The target is the DNA repair nuclease and redox regulator APEX1, represented by this sequence: DAALRSFLARLDARKPVALCGDLNVAHGEIDLRHPRANRRSPGFTAEERQGFDELLDSGFLDSFRHLYPAVPYAYTFWTYLGGARARNVGWRLDYFVISRRLEGALCDSKIRSKVLGSDHCPITLYLAL

The starting design is a 63-residue minibinder: VISAEEADRLFRPYGLRVEAVEIDGRPGLKLTFLKTPDARSDILAVVVEVEGSDRPVQAVPAN

Modelled complex:
């Protein structure tokens, strides 16, 4: 966490950065279907969420949530068990986290929830150059 | 600095597809990430050139 923040800050000091990947944390309660039941679960602990807050506070934006601050039920991961995907019992774990200075280039950030074949779905970022 | 096509080839094993696209008549980039079971890293940092020369892209594993 701290090492990742330091690495990203060094890169961002020279040129804007887009981080992409599975951060394995749902940032807010809106980012998973059952937040109260999972407050101590890996991926939604207070410590993990604090680390994500600190990443953003160091000069980055959560691209999806920046564009869609109040859109619920948008997830990137569903366990294979129990028909979770069909019932949309999921977690938003995959992010494009971008340098704040890329805000002006951010055109869209999408979750491709209809694409099947994995317990994660693709995410797509559109940047204007 | 590398083209979007070169970046797409280099980062495919990490689950990232990179495409040069047109957005409202302007050059742009479309990045699509899907976590793979074989990923060398769950996280990539992509450095984006803001000046609009040849849509340069540079990425490094961040983990």
């Amino acid at each position: 966490d701290a090492a990742l923040r330091s690495f990203l800050a060094r890169l961002d000091a020279r040129k804007p950065v887009a981080l992409c990947g599975d951060l394995n944390v749902a940032h807010g309660e809106i980012d998973l279907r059952h937040p109260r039941a999972n407050r101590r679960s890996p991926g939604f602990t207070a410590e993990e969420r604090q680390g994500f807050d600190e990443l953003l506070d160091s000069g980055f934006l959560d691209s999806f949530r920046h564009l869609y601050p109040a859109v619920p039920y948008a997830y990137t991961f569903w366990t294979y068990l129990g028909g979770a995907r069909a019932r949309n019992v999921g977690w938003r774990l995959d992010y494009f986290v971008i340098s704040r200075r890329l805000e002006g280039a951010l055109c869209d950030s999408k979750i491709r929830s209809k694409v099947l074949g994995s317990d994660h779905c693709p995410i797509t970022l559109y940047l204007a150059l | 600095v590398i083209s979007a096509e070169e970046a797409d080839r280099l980062f495919r094993p990490y689950g990232l597809r990179v495409e040069a696209v047109e957005i409202d008549g302007r050059p742009g980039l479309k990045l699509t990430f899907l976590k793979t079971p074989d990923a060398r890293s769950d996280i990539l940092a992509v450095v984006v050139e803001v000046e609009g020369s040849d849509r340069p892209v540079q990425a490094v594993p961040a983990n």

At the site, two binder strands pair with the target through backbone hydrogen bonds. The binder's second strand follows target residues Ile123 to Leu129, and its third follows target Pro16 to Asp22. Binder side chains rest on a largely nonpolar surface that includes target Cys20, Phe96 and Leu125, with the target's Lys15 and Asp22 adding charge. All structures and binding effects here come from computation, not measurement. Each design is built from and compared with the best so far, called the parent.

The first design has tryptophan in place of Arg26 and valine in place of Arg55. Arg26 only grazes target Ala128, while Arg55 rests on target Leu129. Computed binding is essentially unchanged. Neither new residue keeps a steady contact, which suggests that these arginines contribute little here. The starting design remains the parent.

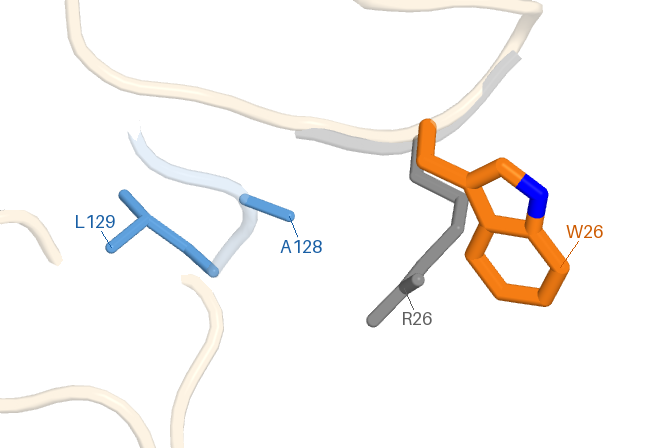
Tryptophan (orange) in place of the binder's Arg26 (gray), near target Ala128 and Leu129 (blue). Each close-up shows one of several predicted models, with close polar atoms joined by dashes; a bond that most other predictions lack is treated as absent in the text.

Next come histidine in place of Lys30, which lies across target Thr124 and Tyr126, and leucine in place of Glu49, which forms a salt bridge with target Lys15. The pair is predicted to be tolerated, without gain, and is not kept. His30 still touches target Tyr126 and Leu49 touches target Lys15, so the salt bridge and the lost threonine contact both seem dispensable.

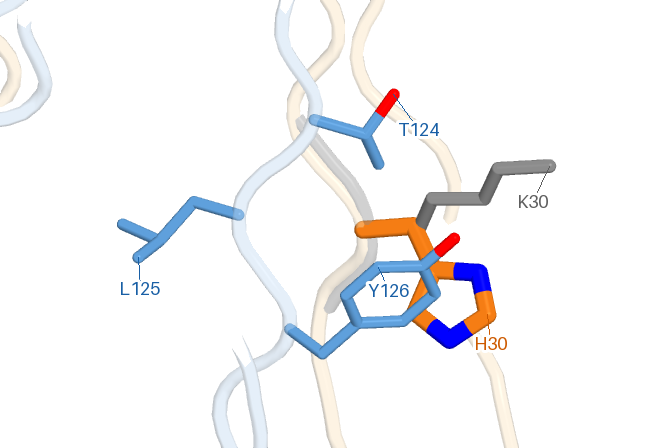
Histidine in place of the binder's Lys30, beside target Thr124, Leu125 and Tyr126.

Another design puts tyrosine in place of Phe33 and glutamate in place of Gln58. Phe33 sits against target Cys20, Gly21 and Ile123, whereas Gln58 has no lasting contact. Computed binding goes up, and this design becomes the parent. Tyr33 keeps the same packing and the backbone bond to target Ile123, and Glu58 finds no steady partner. The contacts do not explain the gain or show which edit supplies it.

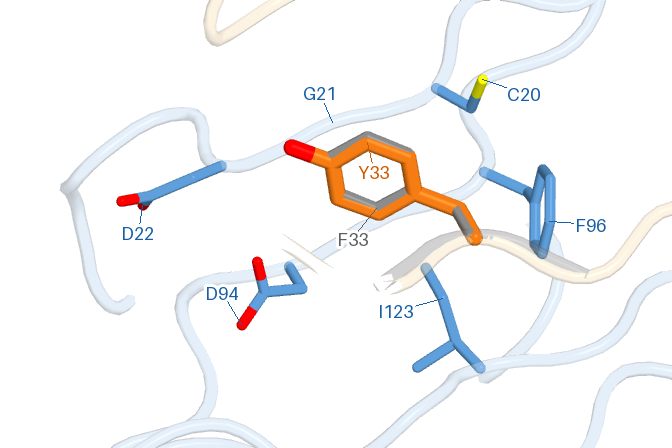
Tyrosine in place of the binder's Phe33, among target Cys20, Gly21, Asp22, Phe96 and Ile123.

Alanine in place of Leu29 is paired with tryptophan in place of Val50. Leu29 bonds to the backbone of target Leu127 and leans on target Leu129, while Val50 brushes target Leu102, Ala128 and Leu129. These edits are expected to hurt. Trp50 reaches target Leu102 and Ala105, and Ala29 keeps both partners, but binder Leu31 loses contact with target Leu125. Looser packing along the second strand may outweigh what the tryptophan adds.

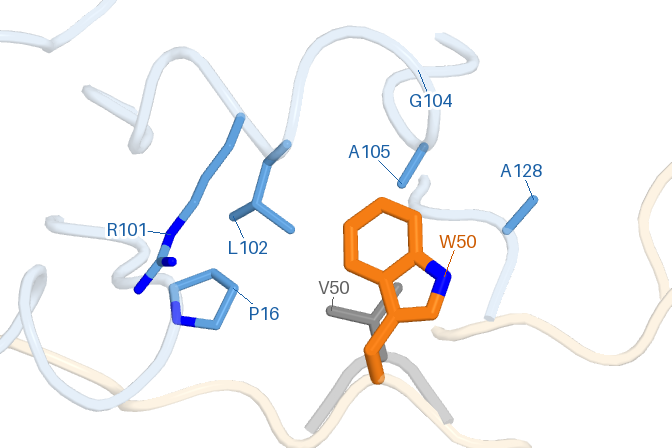
Tryptophan in place of the binder's Val50, near target Pro16, Leu102 and Ala105.

The next design carries asparagine in place of Arg26, which has no stable contact in this parent, and isoleucine in place of Lys35, which touches target His120 and forms a salt bridge with target Asp22. Computed binding goes down. Asn26 stays free, and Ile35 touches both of the lysine's neighbors without the charge pairing. That loss is visible, but it need not be the cause, since the two edits are not tested separately.

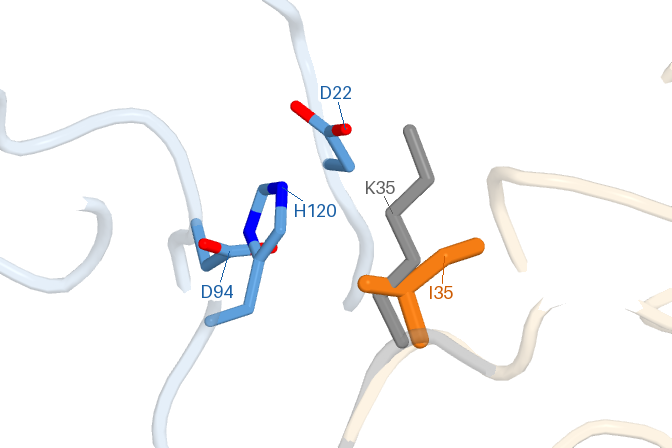
Isoleucine in place of the binder's Lys35, near target Asp22, Asp94 and His120.

Valine in place of Thr32 comes with tyrosine in place of Val46. Thr32 hydrogen-bonds to target Thr124, and Val46 both packs against target Ala18 and bonds to its backbone. The combination is predicted to be damaging. Val32 still touches the threonine but has no hydroxyl to bond with it, and Tyr46 keeps only the backbone bond. Either loss could matter, and new packing elsewhere does not appear to compensate.

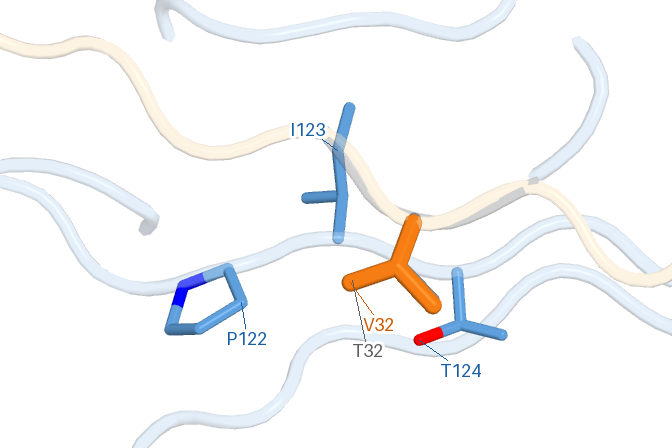
Valine in place of the binder's Thr32, beside target Pro122, Ile123 and Thr124.

On the third strand, the edits are lysine in place of Asp42 and methionine in place of Ala45. Asp42 makes a backbone bond with target Asp22, bringing two negative charges close, and Ala45 skims a nonpolar patch around target Phe7. Together they send computed binding down. Lys42 keeps the backbone bond without the repulsion, and Met45 meets target Phe7, Leu8, Leu11 and Val17. Both changes look favorable, so the contacts leave this result unexplained.

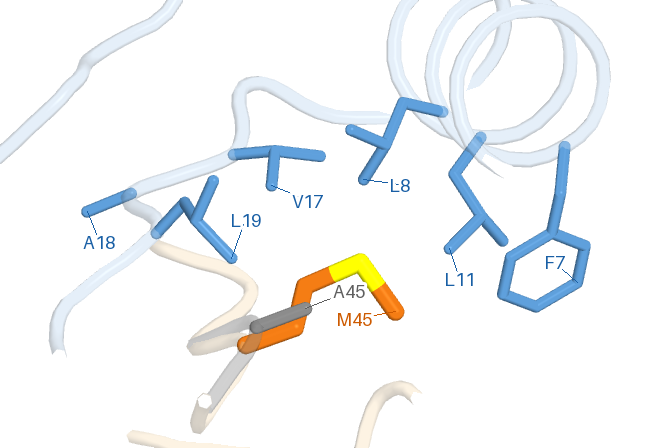
Methionine in place of the binder's Ala45, among target Phe7, Leu8, Leu11 and Val17.

Now consider glutamine in place of Tyr33 with alanine in place of Asp42. The tyrosine covers target Cys20, Gly21 and Ile123, and the aspartate bonds to the backbone of target Asp22. The prediction is that this pair hurts. Gln33 gains a hydrogen bond to the backbone of target Gly21 but gives up the ring's packing, and Ala42 loses its backbone bond. Binder Leu34 also leaves target His120 and Cys121. The new polar bond probably cannot repay these losses.

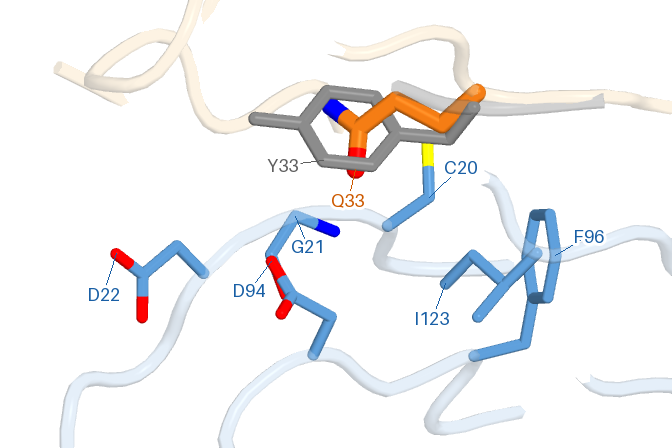
Glutamine in place of the binder's Tyr33, among target Cys20, Gly21, Phe96 and Ile123.

The following design has threonine in place of Ile23, which rests on target Cys107 and Tyr126, and glutamine in place of Leu29, the partner of target Leu127 and Leu129. Computed binding falls steeply. The binder cannot be placed reliably, so there are no new contacts to read. A plausible reason is that one or both positions need a nonpolar side chain, whether for the interface or for the binder's own fold.

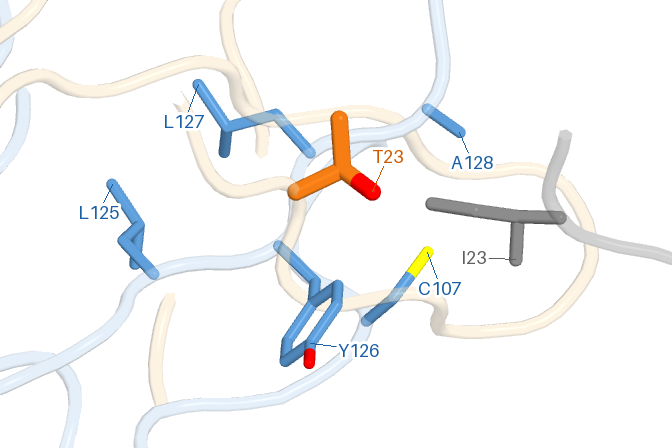
Threonine in place of the binder's Ile23, overlaid on the parent's pose near target Cys107, Tyr126 and Ala128.

Glycine in place of Leu29 is combined with leucine in place of Val46. The old side chains lie against target Leu129 and Ala18, respectively. This design is predicted to be severely damaging. Both positions keep their backbone bonds but lose their packing, and binder Leu31, Tyr33 and Val48 shed contacts too. Glycine has no side chain and often destabilizes strands, which could loosen the interface, though Leu46 may share the blame.

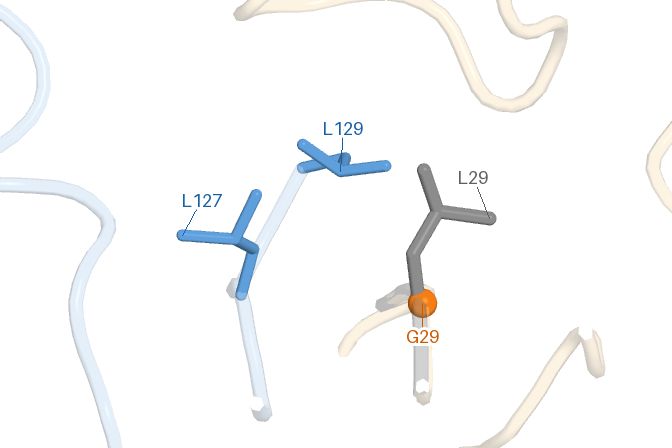
Glycine in place of the binder's Leu29, beside target Leu127 and Leu129.

Methionine in place of Tyr33 accompanies serine in place of Arg55. The ring sits on target Cys20, Gly21 and Ile123, while the arginine has no steady contact in this parent. Here computed binding drops. Met33 retains the ring's partners and adds target Phe96, and Ser55 grazes target Leu129, but binder Leu44 and Val46 lose packing on target Cys20 and Ala18. A flexible chain may support this region less well than a flat ring.

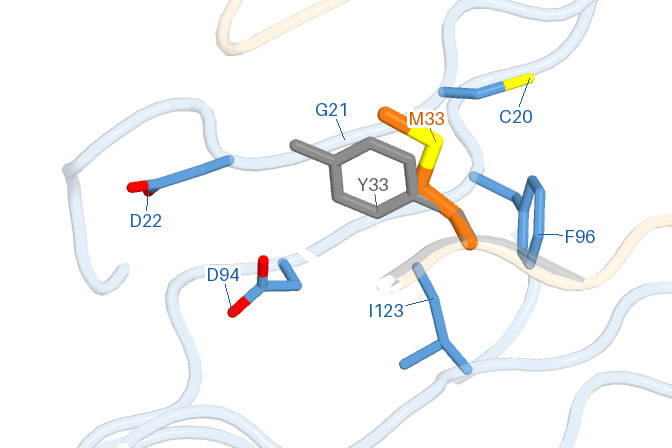
Methionine in place of the binder's Tyr33, among target Cys20, Gly21, Phe96 and Ile123.

The next edits are methionine in place of Asp42 and valine in place of Pro61. Asp42 is backbone-bonded to the like-charged target Asp22, and Pro61, on the fourth strand, has no lasting contact. Computed binding goes up sharply, and this design becomes the parent.

The pose shifts. Met42 has no steady contact, and binder Leu44 loses its backbone bond to target Cys20. Val61 now lies against that cysteine, and the fourth strand takes over the pairing with target Pro16, Ala18 and Cys20. Binder Tyr33 adds packing on target Phe96 and a hydrogen bond to the backbone of target Asp22. Valine suits a strand much better than proline, which may enable the new pairing. Removing the charge repulsion may also contribute, but the other designs that remove it show no net gain.

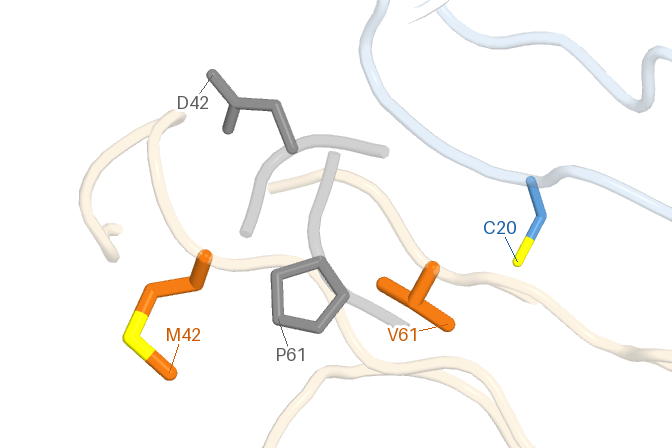
Methionine in place of the binder's Asp42 and valine in place of its Pro61, with target Cys20 and the old binder overlaid on the new pose.

On this parent, a design places lysine in place of Arg55 and serine in place of Pro56. These loop residues touch target Leu129 and Lys15, respectively. Computed binding holds level, so the parent stays. Lys55 keeps the leucine contact and Ser56 hydrogen-bonds to target Lys15, so each seems an adequate substitute.

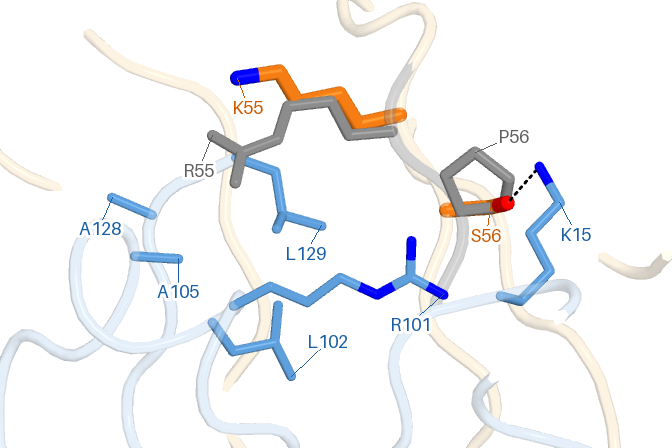
Lysine in place of the binder's Arg55 and serine in place of its Pro56, near target Lys15, Leu102 and Leu129.

Tyrosine in place of Lys30 comes with leucine in place of Arg55. The lysine spans target Thr124 and Tyr126, and the arginine rests on target Leu129. The pair is expected to hurt. Tyr30 touches only target Tyr126, and Leu55 moves to target Pro16. A bulky ring may fit poorly at position 30, or the altered loop contact may be responsible.

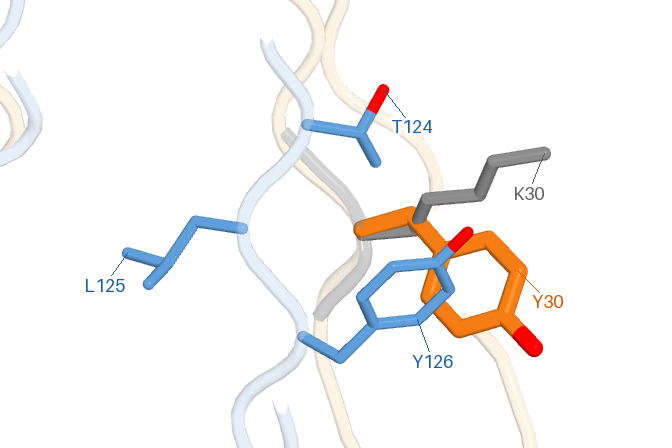
Tyrosine in place of the binder's Lys30, beside target Thr124, Leu125 and Tyr126.

Another design uses methionine in place of Leu16, which touches target Cys20, and isoleucine in place of Lys30, over target Thr124 and Tyr126. These edits are predicted to be tolerated but bring no advantage, and are not kept. Met16 retains the cysteine and Ile30 only the tyrosine, while binder Val60 leaves target Leu8. Again, position 30 seems to need neither its charge nor its threonine contact.

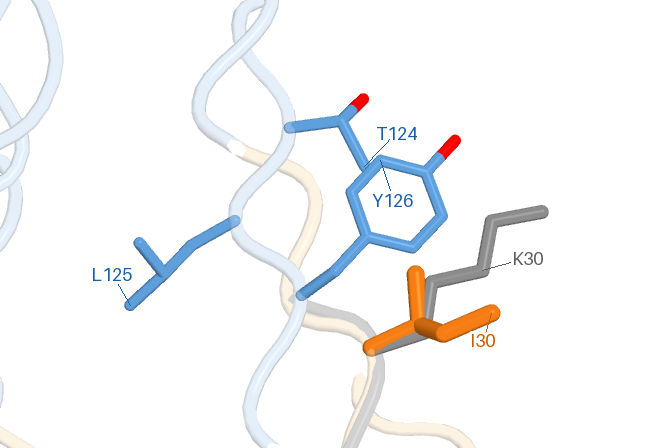
Isoleucine in place of the binder's Lys30, beside target Thr124, Leu125 and Tyr126.

Valine in place of Leu29 is joined by glutamate in place of Ser53. Both old residues lie against target Leu129, and the serine also hydrogen-bonds to its backbone. Computed binding goes down by a wide margin. Val29 touches target Leu127 and Leu129, but Glu53 loses hold and the pose shifts. The third strand regains some earlier contacts, while binder Tyr33 loses its packing on target Cys20 and its bond to target Asp22. The shorter branched side chain or the lost serine bond could each unsettle the parent's arrangement.

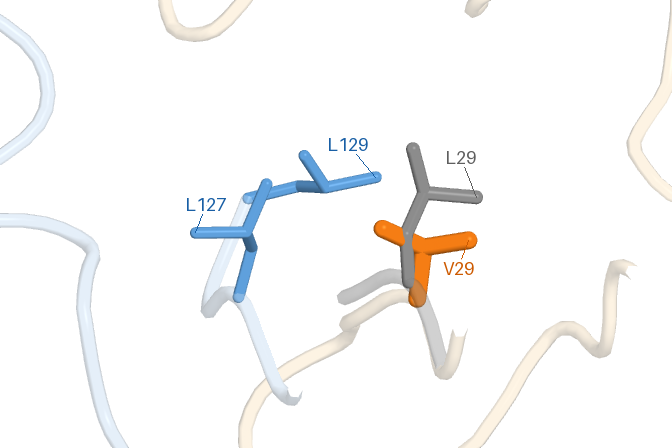
Valine in place of the binder's Leu29, beside target Leu127 and Leu129.

Next is tryptophan in place of Lys30, which spans target Thr124 and Tyr126, with glutamine in place of Pro56, which touches target Lys15. This design is expected to hurt greatly. Trp30 keeps only the tyrosine contact, and Gln56 has no steady partner. Tolerated edits at position 30 also lose the threonine, so the likelier causes are tryptophan's bulk or the loop's release from target Lys15.

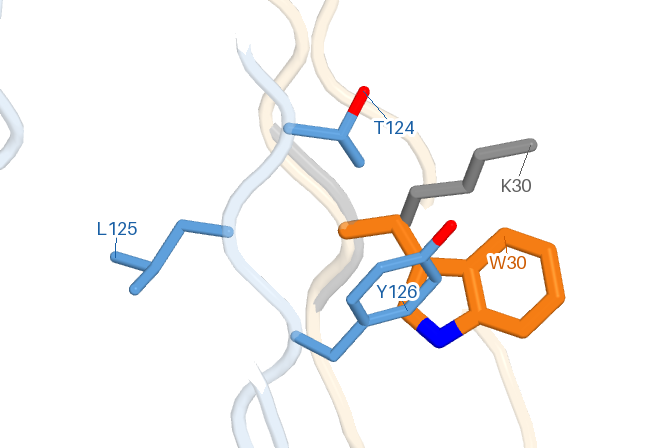
Tryptophan in place of the binder's Lys30, beside target Thr124, Leu125 and Tyr126.

Isoleucine in place of Arg26 is paired with tyrosine in place of Lys35. In this parent Arg26 rests on target Ala128, and Lys35 touches target His120 and forms a salt bridge with target Asp22. Computed binding barely moves, and the parent stays. Both new residues keep the old packing partners. The salt bridge thus appears unnecessary here, perhaps because a broad ring makes up for it.

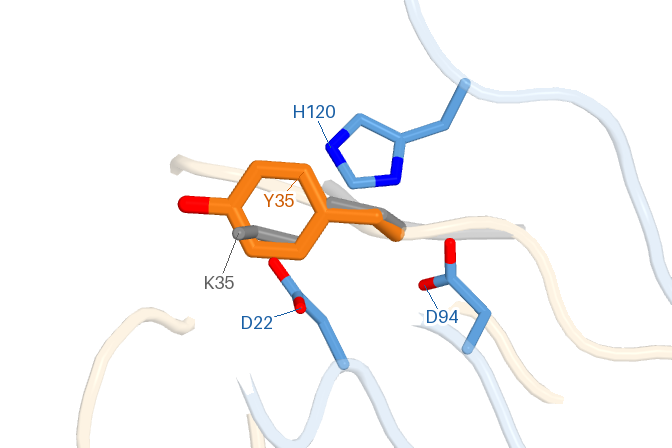
Tyrosine in place of the binder's Lys35, near target Asp22, Asp94 and His120.

The best design has tyrosine in place of Phe33, methionine in place of Asp42, glutamate in place of Gln58 and valine in place of Pro61. Its computed binding is far above that of the starting design, and its interface is predicted with confidence.

Its sequence is: VISAEEADRLFRPYGLRVEAVEIDGRPGLKLTYLKTPDARSMILAVVVEVEGSDRPVEAVVAN

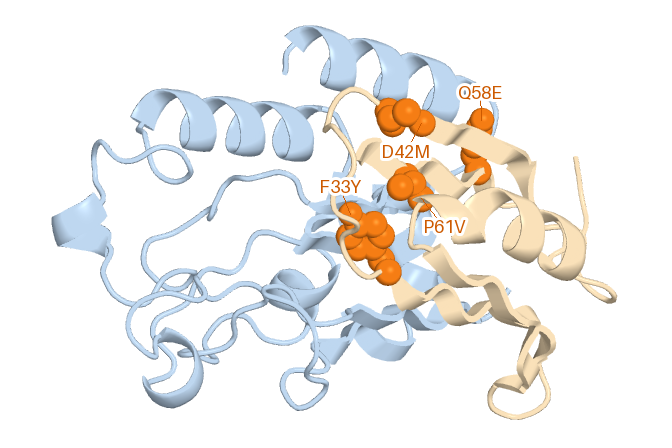
The whole final complex, with the target in pale blue, the binder in pale orange and the side chains that differ from the start as orange spheres.

For this target, the predictions favor a binder that pairs a strand with each of two target strands and supports them with nonpolar packing. Binder Pro27, Leu29, Leu31 and Tyr33 bond to the backbone between target Ile123 and Leu129. Binder Glu58, Val60 and Ala62 do the same between target Pro16 and Cys20, an arrangement that appears with a strand-forming valine at 61 together with an uncharged methionine at 42.

Because all edits come in pairs, preferences at single positions are inferences. The predictions favor leucine at binder position 29 and an aromatic ring at 33, with weaker support for a nonpolar residue at 23 and small hydrogen-bonding side chains at 32 and 53. Positions 26 and 55 accept varied chemistry, and 30 accepts histidine or isoleucine. The predictions argue against shrinking Leu29 or making it polar, removing the ring at 33, and combining tyrosine or tryptophan at 30 with disturbed loop contacts at 55 or 56. They also warn against adding bulk merely to reach more target residues, since extra contacts often accompany lower computed binding.